Target, the F-type H+-transporting ATPase subunit delta from Verrucomicrobiota (possibly one domain of it): MKISRQARRKAKALFRLCLEGEVLDPERVRRVVGALIDQKPRGYLAILHRLRQLIAYRIAEKTLSIESAAPLPDEGRSLFAELEARYGPALEKRYSVRPELIGGIRIQRGSTVWDGSINRRLQTLATSLA

Starting minibinder, 67 residues: SNGPLSLEDLADEILRLQLRYAREEGIEDFPAAVDVDNVEEARERMQSIARAVGLEDEFEFDDDDDD

Computed backbone of the complex, before any changes:
Amino acid sequence: MKISRQARRKAKALFRLCLEGEVLDPERVRRVVGALIDQKPRGYLAILHRLRQLIAYRIAEKTLSIESAAPLPDEGRSLFAELEARYGPALEKRYSVRPELIGGIRIQRGSTVWDGSINRRLQTLATSLA
Amino acid sequence: SNGPLSLEDLADEILRLQLRYAREEGIEDFPAAVDVDNVEEARERMQSIARAVGLEDEFEFDDDDDD
């Protein structure tokens, strides 16, 4: 399904309204989506589809996640603060425990991954033995 | 996630609304040929949304450009 140029242009305009500064604001998103559905301008479903894509891209680009093999005492809050001080603020911060890492920590910001886990090191060794 | 409503939950909420209204209107494909508004009509319709949510002062609508 192709999204028309006009639907993309319209969605871009609405996406900008969802940002306060450069930060995606959930309350603005809800208000804009609600008004779009209420007014139902021509092609509003295509507009909504594109707007969802733009929002999803923005969230993924600005998400900082920490995964640790064992629970961190502060759920990673101090590490999040250090990473944001070094690399800039994130829209979303996610922390989870993943025992399959065996040990260590995996950090992801957007498409960039820093994987310091023992599982990653074992996978690297297994590949080098081939 | 297992915390408060996240921005990802919001994107999922938008998807559910899109599917609901597509189902209610009997639309299975997005209209490819709904691009009949001229640029000024498109601006006016999006500006109406901005006005409805109280954000008209922040409203911008790009004309045809390289973006």
């Amino acid at each position: 399904m192709k999204i028309s140029r006009q639907a993309r242009r319209k969605a871009k305009a609405l996406f900008r309204l969802c940002l306060e500064g450069e930060v995606l604001d959930p309350e603005r998103v809800r208000r804009v989506v609600g008004a779009l559905i209420d007014q139902k301008p021509r092609g509003y479903l295509a507009i909504l589809h594109r707007l969802r894509q733009l929002i999803a891209y923005r969230i993924a680009e600005k998400t900082l996640s920490i995964e640790s093999a064992a629970p961190l005492p502060d759920e990673g809050r101090s590490l999040f603060a250090e990473l944001e001080a070094r690399y800039g603020p994130a829209l979303e911060k996610r922390y989870s425990v993943r025992p399959e890492l065996i040990g260590g920590i995996r950090i992801q910001r957007g498409s960039t991954v820093w994987d310091g886990s023992i599982n990653r090191r074992l996978q690297t060794l297994a590949t080098s033995l081939a | 996630s297992n915390g408060p409503l996240s921005l990802e939950d919001l994107a999922d909420e938008i998807l559910r609304l899109q599917l609901r209204y597509a189902r209610e209107e009997g639309i299975e494909d997005f209209p490819a040929a709904v691009d009949v508004d001229n640029v000024e009509e498109a601006r006016e319709r999006m500006q109406s949304i901005a006005r409805a949510v109280g954000l008209e002062d922040e409203f911008e609508f790009d004309d045809d450009d390289d973006d």

The site is mostly helical, with hydrophobic patches bordered by arginines and lysines. The binder's first helix lies along the target's Pro26, Val33, Ile37, Leu48 and Arg52. Its second helix and acidic tail cover the target's Lys10, Leu14 and Leu17. All structures here are models, and every verdict on binding comes from a computed assessment of the interface, not a measurement.

Trial 1 makes A50V and L55V, and the pair is predicted to be very damaging. In the starting design, the binder's Ala50 and Leu55 both rest against the target's Leu17, with Leu55 also reaching Arg28. The variant cannot be placed on the target with confidence. Valine adds bulk at one position and shortens the reach at the other, so either could spoil the fit around Leu17.

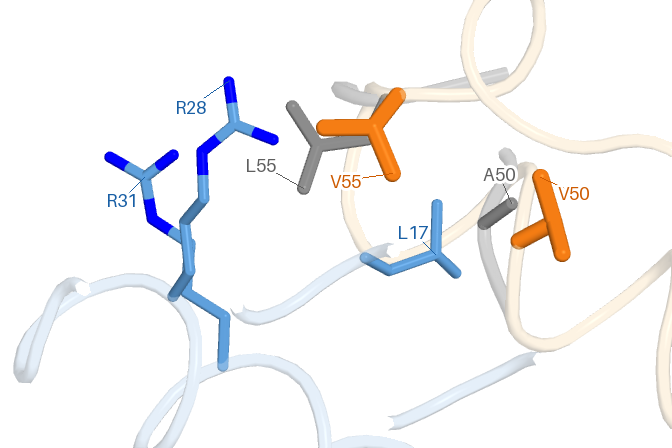
L55V and A50V near the target's Leu17, Arg28 and Arg31, with old side chains gray, new ones orange and target residues blue. Throughout, dashed lines are the polar contacts of just the one model drawn; some don't hold up in repeat predictions, and the text doesn't count them.

Trial 2, Y21F with A22P, is predicted to be neutral and is not kept. Without its hydroxyl, the binder's ring at 21 moves from the target's Ile37 and Lys40 to the greasier Leu45 and Leu48. Pro22 has no steady contact, and the binder's Glu13 loses its salt bridge to the target's Arg30. The new packing may simply offset the losses.

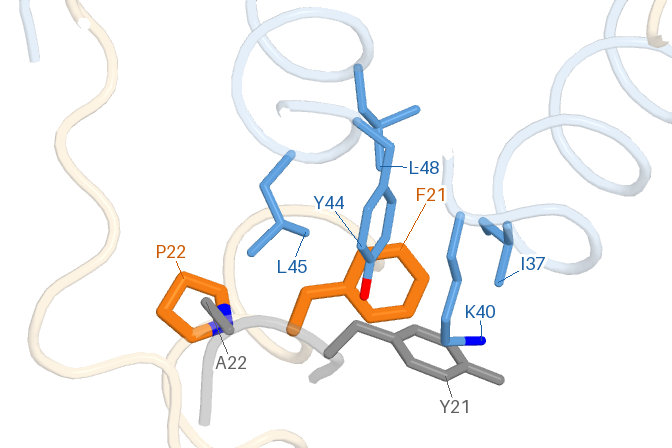
Y21F and A22P, with the target's Ile37, Lys40, Tyr44, Leu45 and Leu48.

In trial 3, V34P and I49V rank better, and both are carried forward. The binder's Val49 keeps isoleucine's contacts with the target's Leu14 and Leu36 and adds Ala35. Its loop position 34 has no steady contact before or after, though proline might stiffen the loop. The contacts don't really explain the gain, especially as the binder's Arg45 leaves the target's Pro41 and ends up near the like-charged Lys10.

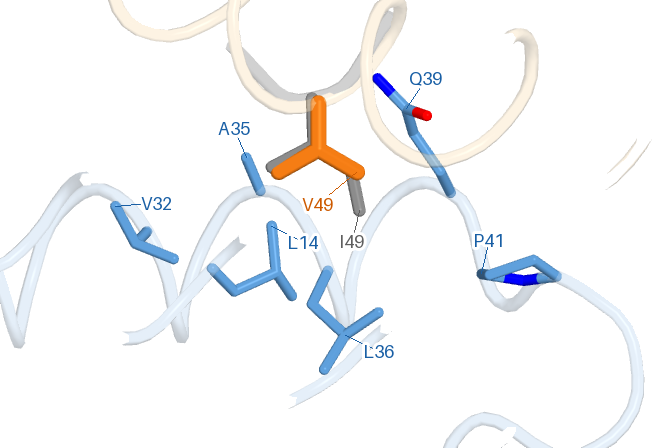
I49V among the target's Leu14, Ala35 and Leu36.

Trial 4 tries M46W and D65Q, which are predicted to weaken binding sharply. The binder's Met46 lies against the target's Lys10 and Leu14, and its Asp65 forms a salt bridge with Arg5. No reliable pose emerges for the variant. A rigid indole may not fit where flexible methionine does, and glutamine gives up the charge, but the two effects can't be separated.

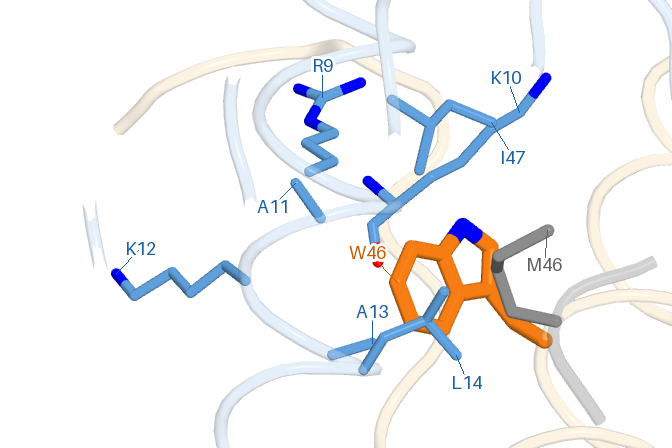
M46W laid onto the earlier design's pose, near the target's Lys10, Leu14 and Ile47.

Trial 5 brings in Q18I and F61W, a combination predicted to be beneficial, and it becomes the best design so far. The binder's Ile18 gives up glutamine's hydrogen bond to the target's His49 but still sits against Leu48 and His49. Its Trp61 covers the target's Arg9, Lys10 and Ala13, as phenylalanine did. Plausibly isoleucine better suits a leucine neighbour, or the larger ring covers more of the basic side chains' aliphatic stems. The binder's Ala11 also gains a backbone hydrogen bond with the target's Arg52.

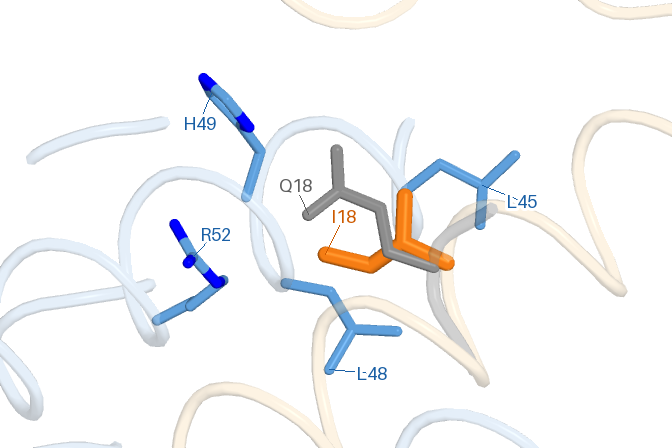
Q18I beside the target's Leu48 and His49.

For trial 6, L5F and V49I, the prediction is no real change, and neither is kept. The binder's Phe5 reaches the target's Pro26 and Arg30, where leucine had no steady contact. The restored Ile49 adds the target's Ala35 and Gln39 to Leu14 and Leu36. Extra contacts evidently need not improve the ranking, and position 49 seems to accept either branched residue.

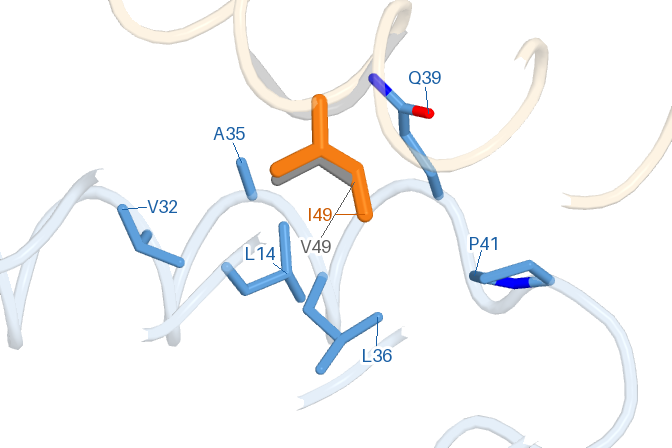
V49I with the target's Leu14, Ala35, Leu36 and Gln39.

Trial 7, E13Q plus L17M, is predicted to be harmful. The binder's Glu13 pairs with the target's Arg30, whereas neutral Gln13 finds no lasting partner. Its Met17 touches the target's Ile37 just as leucine does. The lost salt bridge is the most visible explanation, although it also disappears in trial 2 without a net penalty, so methionine may share the cost.

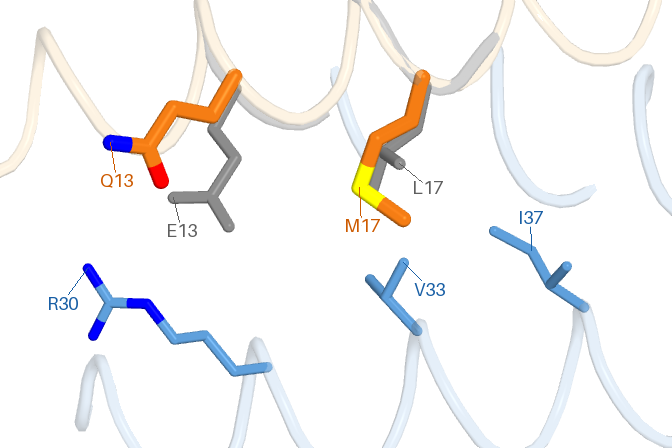
L17M and E13Q facing the target's Arg30, Val33 and Ile37.

With E58L and E60D, trial 8 ranks far worse. Both binder glutamates form salt bridges, Glu58 with the target's Arg28 and Glu60 with Arg16, and the variant has no dependable binding pose. Leucine removes one charge and aspartate holds the other on a shorter arm, which could loosen this loop from the target's basic surface.

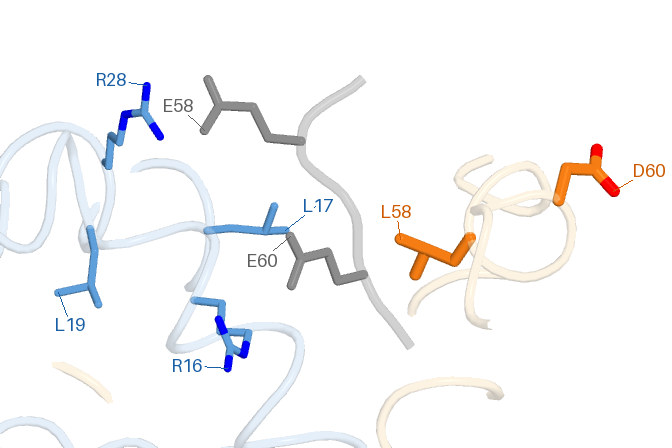
E58L and E60D laid onto the earlier design's pose, near the target's Arg16 and Arg28.

Trial 9 combines L7F with D37L and is predicted to be strongly deleterious. The binder's Phe7 keeps leucine's contacts with the target's Pro26 and Ile59 and adds Leu24 and Leu91. Its Leu37, however, only grazes the target's Gln6, losing aspartate's backbone hydrogen bond there and the salt bridge to Lys10. I suspect that polar loss, though crowding by the phenyl ring is not excluded.

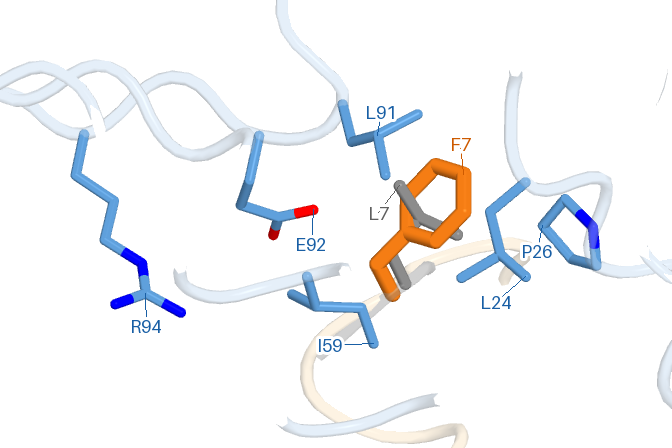
L7F among the target's Leu24, Pro26, Ile59 and Leu91.

In trial 10, A11D and E25M are predicted to weaken binding greatly. Beforehand, the binder's Ala11 has its backbone hydrogen bond with the target's Arg52, and its Glu25 both lies against Tyr44 and hydrogen-bonds to it. Afterwards the model finds no convincing placement. Aspartate may put a charge too close to the target's nonpolar Ala56, while methionine is a poor substitute for a hydrogen-bonding carboxylate.

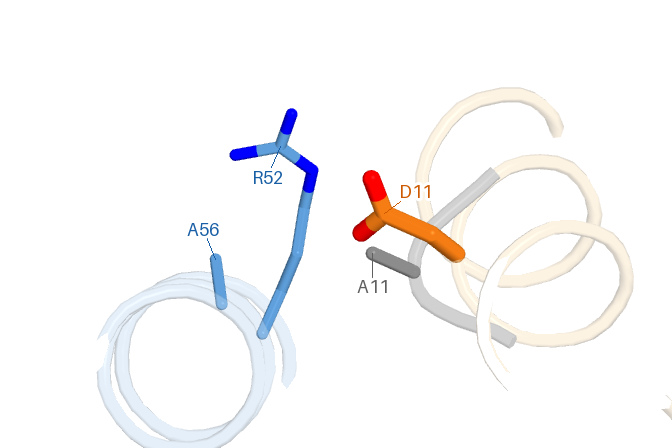
A11D next to the target's Arg52 and Ala56.

Trial 11, E8Y and D65E, is predicted to be tolerated, without displacing the best design so far. The binder's Tyr8 trades a salt bridge with the target's Arg94 for packing against Ile59, Glu92 and Arg94, plus a hydrogen bond to Thr63. Its Glu65 drops the salt bridge that Asp65 makes in this design with the target's Arg9. That loss looks affordable, which tentatively points to Trp46 as the problem in trial 4.

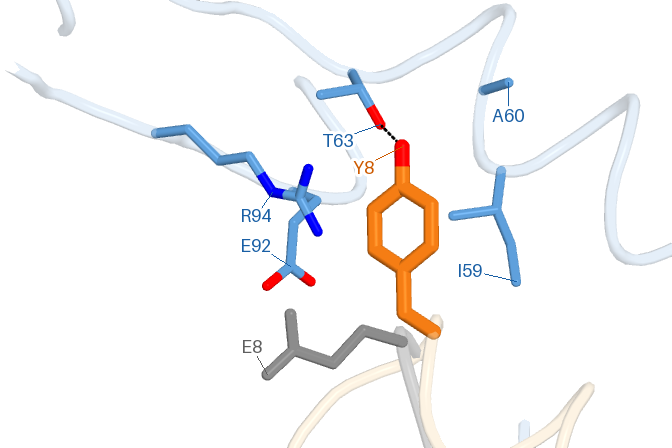
E8Y with the target's Ile59, Thr63, Glu92 and Arg94.

Trial 12 makes G3A, A11L, Y21Q and N38T. Together they are predicted to be advantageous, and all four go forward. The binder's Leu11 keeps the backbone hydrogen bond with the target's Arg52 and now nestles against Arg52, Ile55, Ala56 and Ile59, apparently filling space that alanine leaves open. Its Gln21 stays on the target's Ile37, leaves Lys40, and gains packing and a hydrogen bond with Tyr44. Binder positions 3 and 38 have little or no contact either way. Positions 11 and 21 are the likely contributors, but neither is tested alone.

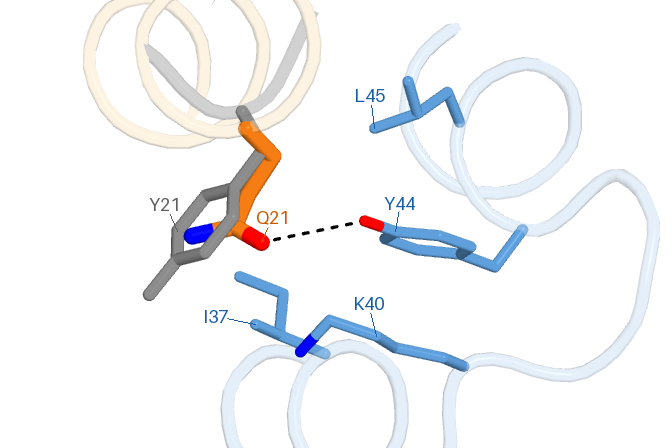
Y21Q near the target's Ile37, Lys40 and Tyr44.

Trial 13, P31Q with S48T, ranks about level with the best design so far and is set aside. The binder's Gln31 reaches the target's His49, where proline only brushes Lys2. Its Thr48 loses serine's hydrogen bonds with the target's Gln39, while new ones appear from the binder's Phe30 and Asp35 to the target backbone at Ala46 and Arg5. These changes may roughly cancel.

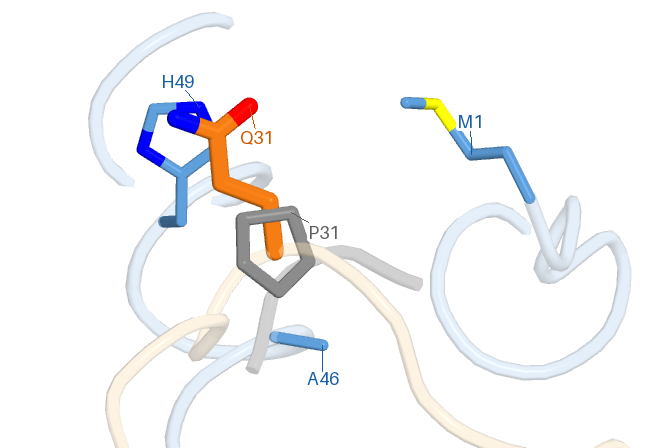
P31Q with the target's Met1, Ala46 and His49.

L11H and E25K, in trial 14, are predicted to be highly damaging. The binder's His11 hydrogen-bonds to the target's Arg52 and still touches Ala56, but loses Ile55 and Ile59. Its Lys25 gives up the hydrogen bond to the target's Tyr44 and puts a positive charge beside Lys40. As in trial 10, positions 11 and 25 change together, so either lost hydrophobic packing or the missing carboxylate could be responsible.

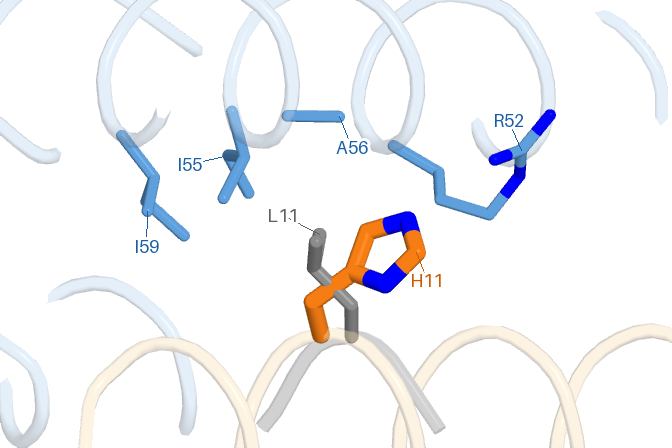
L11H against the target's Arg52, Ile55, Ala56 and Ile59.

Trial 15 introduces D29Q and D62P, predicted to be harmless but not adopted. Binder position 29 has no steady contact in either form. The binder's Pro62 gives up salt bridges with the target's Lys12 and Arg16, and instead lies against Arg9, Lys12 and Ala13, with a backbone hydrogen bond to Arg9. Packing can apparently stand in for charge here.

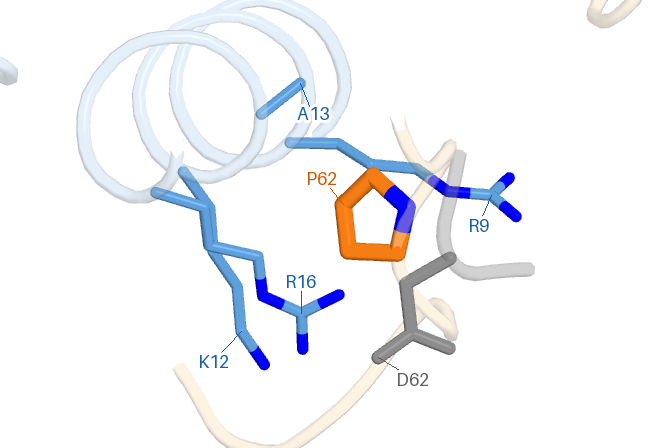
D62P beside the target's Arg9, Lys12, Ala13 and Arg16.

Trial 16, with S6K, L7H, D62E and D64A, is predicted to leave binding essentially unchanged, so the best design so far stands. The binder's His7 retains leucine's contacts with the target's Pro26, Ile59 and Leu91 and adds hydrogen bonds to Glu92. Its Glu62 preserves the salt bridges with the target's Lys12 and Arg16, and its positions 6 and 64 remain peripheral. That a ring is accepted at 7 adds some weight to D37L as the cause in trial 9.

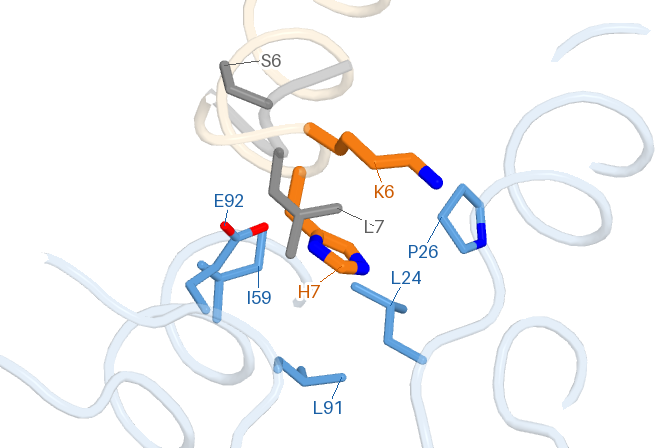
L7H and S6K near the target's Pro26, Ile59, Leu91 and Glu92.

Trial 17 reverts two earlier mutations with L11A and W61F, and it ranks worse. The binder's Ala11 makes only glancing contact with the target's Arg52, Ala56 and Ile59, while its Phe61 keeps tryptophan's partners, Arg9, Lys10 and Ala13. The binder's Gln21 also stops packing against the target's Tyr44. The emptied space at 11 is the clearest change, though the smaller ring may matter too.

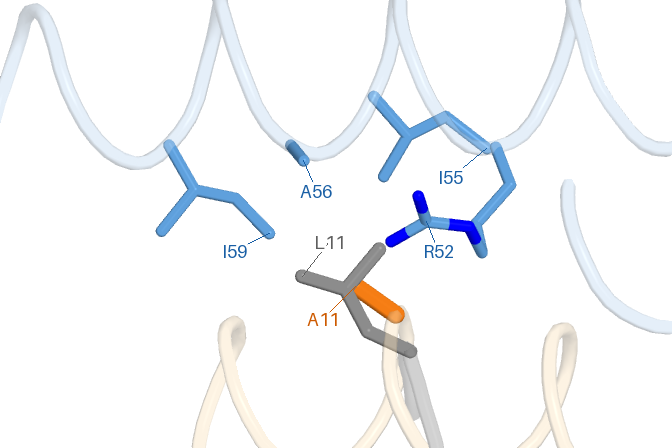
L11A opposite the target's Arg52, Ile55, Ala56 and Ile59.

In trial 18, L11E and D37E are predicted to be deleterious. The binder's Glu11 gains a salt bridge with the target's Arg52 but loses Ile55 and Ile59. Its Glu37 keeps aspartate's bonds to the target's Gln6 and Lys10, although the nearby binder Asp35 loses hydrogen bonds to Ser4 and Gln6. The salt bridge seems not to repay the lost packing, consistent with the other polar residues tried at 11.

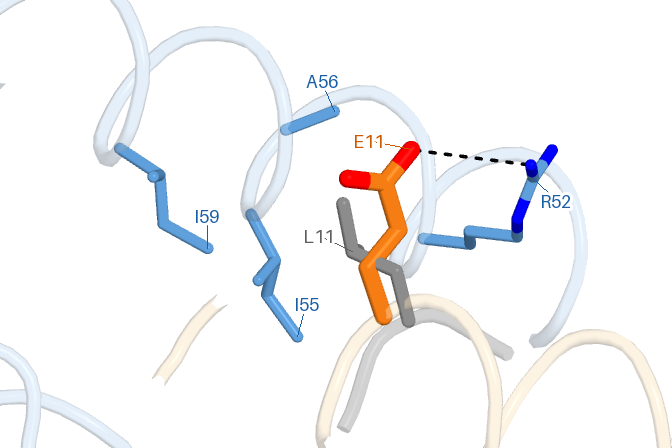
L11E with the target's Arg52, Ile55, Ala56 and Ile59.

The best design overall comes from trial 12 and carries G3A, A11L, Q18I, Y21Q, V34P, N38T, I49V and F61W. It ranks far better than the start, and its interface is predicted with confidence.

Final sequence: SNAPLSLEDLLDEILRLILRQAREEGIEDFPAAPDVDTVEEARERMQSVARAVGLEDEFEWDDDDDD

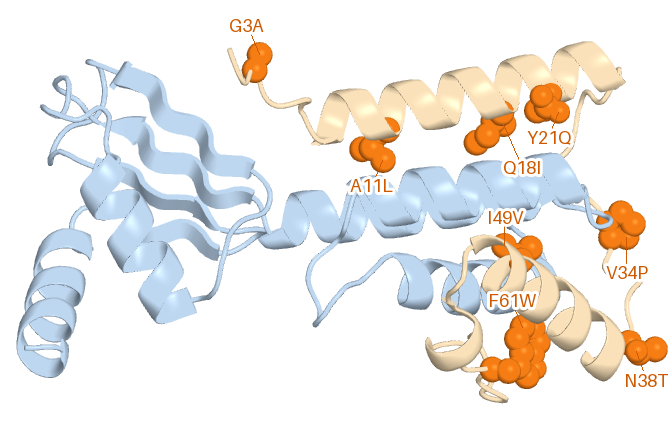
The final complex, with the target pale blue, the binder pale orange and side chains that differ from the start as orange spheres.

Bearing in mind that no mutation is tested alone, the predictions favor a hydrophobic face on the binder's first helix. That means leucine at 11 against the target's Ile55, Ala56 and Ile59, and isoleucine at 18 against Leu48, supported by the binder's Leu10, Ile14 and Leu17. Further along, the binder's Gln21 and Glu25 supply hydrogen bonds to the target's Tyr44. Over the target's Leu14 and Leu17, the predictions favor keeping the binder's Met46, Ala50 and Leu55, with valine or isoleucine at 49. A large aromatic at binder position 61 suits the target's Arg9, Lys10 and Ala13.

Around that packing, they favor acids at binder positions 13, 37, 58 and 60, whose partners are the target's Arg30, Lys10, Arg28 and, in an earlier design, Arg16. Binder positions 7, 8, 62 and 65 are more forgiving. The changes to avoid are small or polar residues at 11, extra bulk at 46 or 50, a shorter side chain at 55, and hydrophobic or positive replacements for the acids at 25, 37 and 58.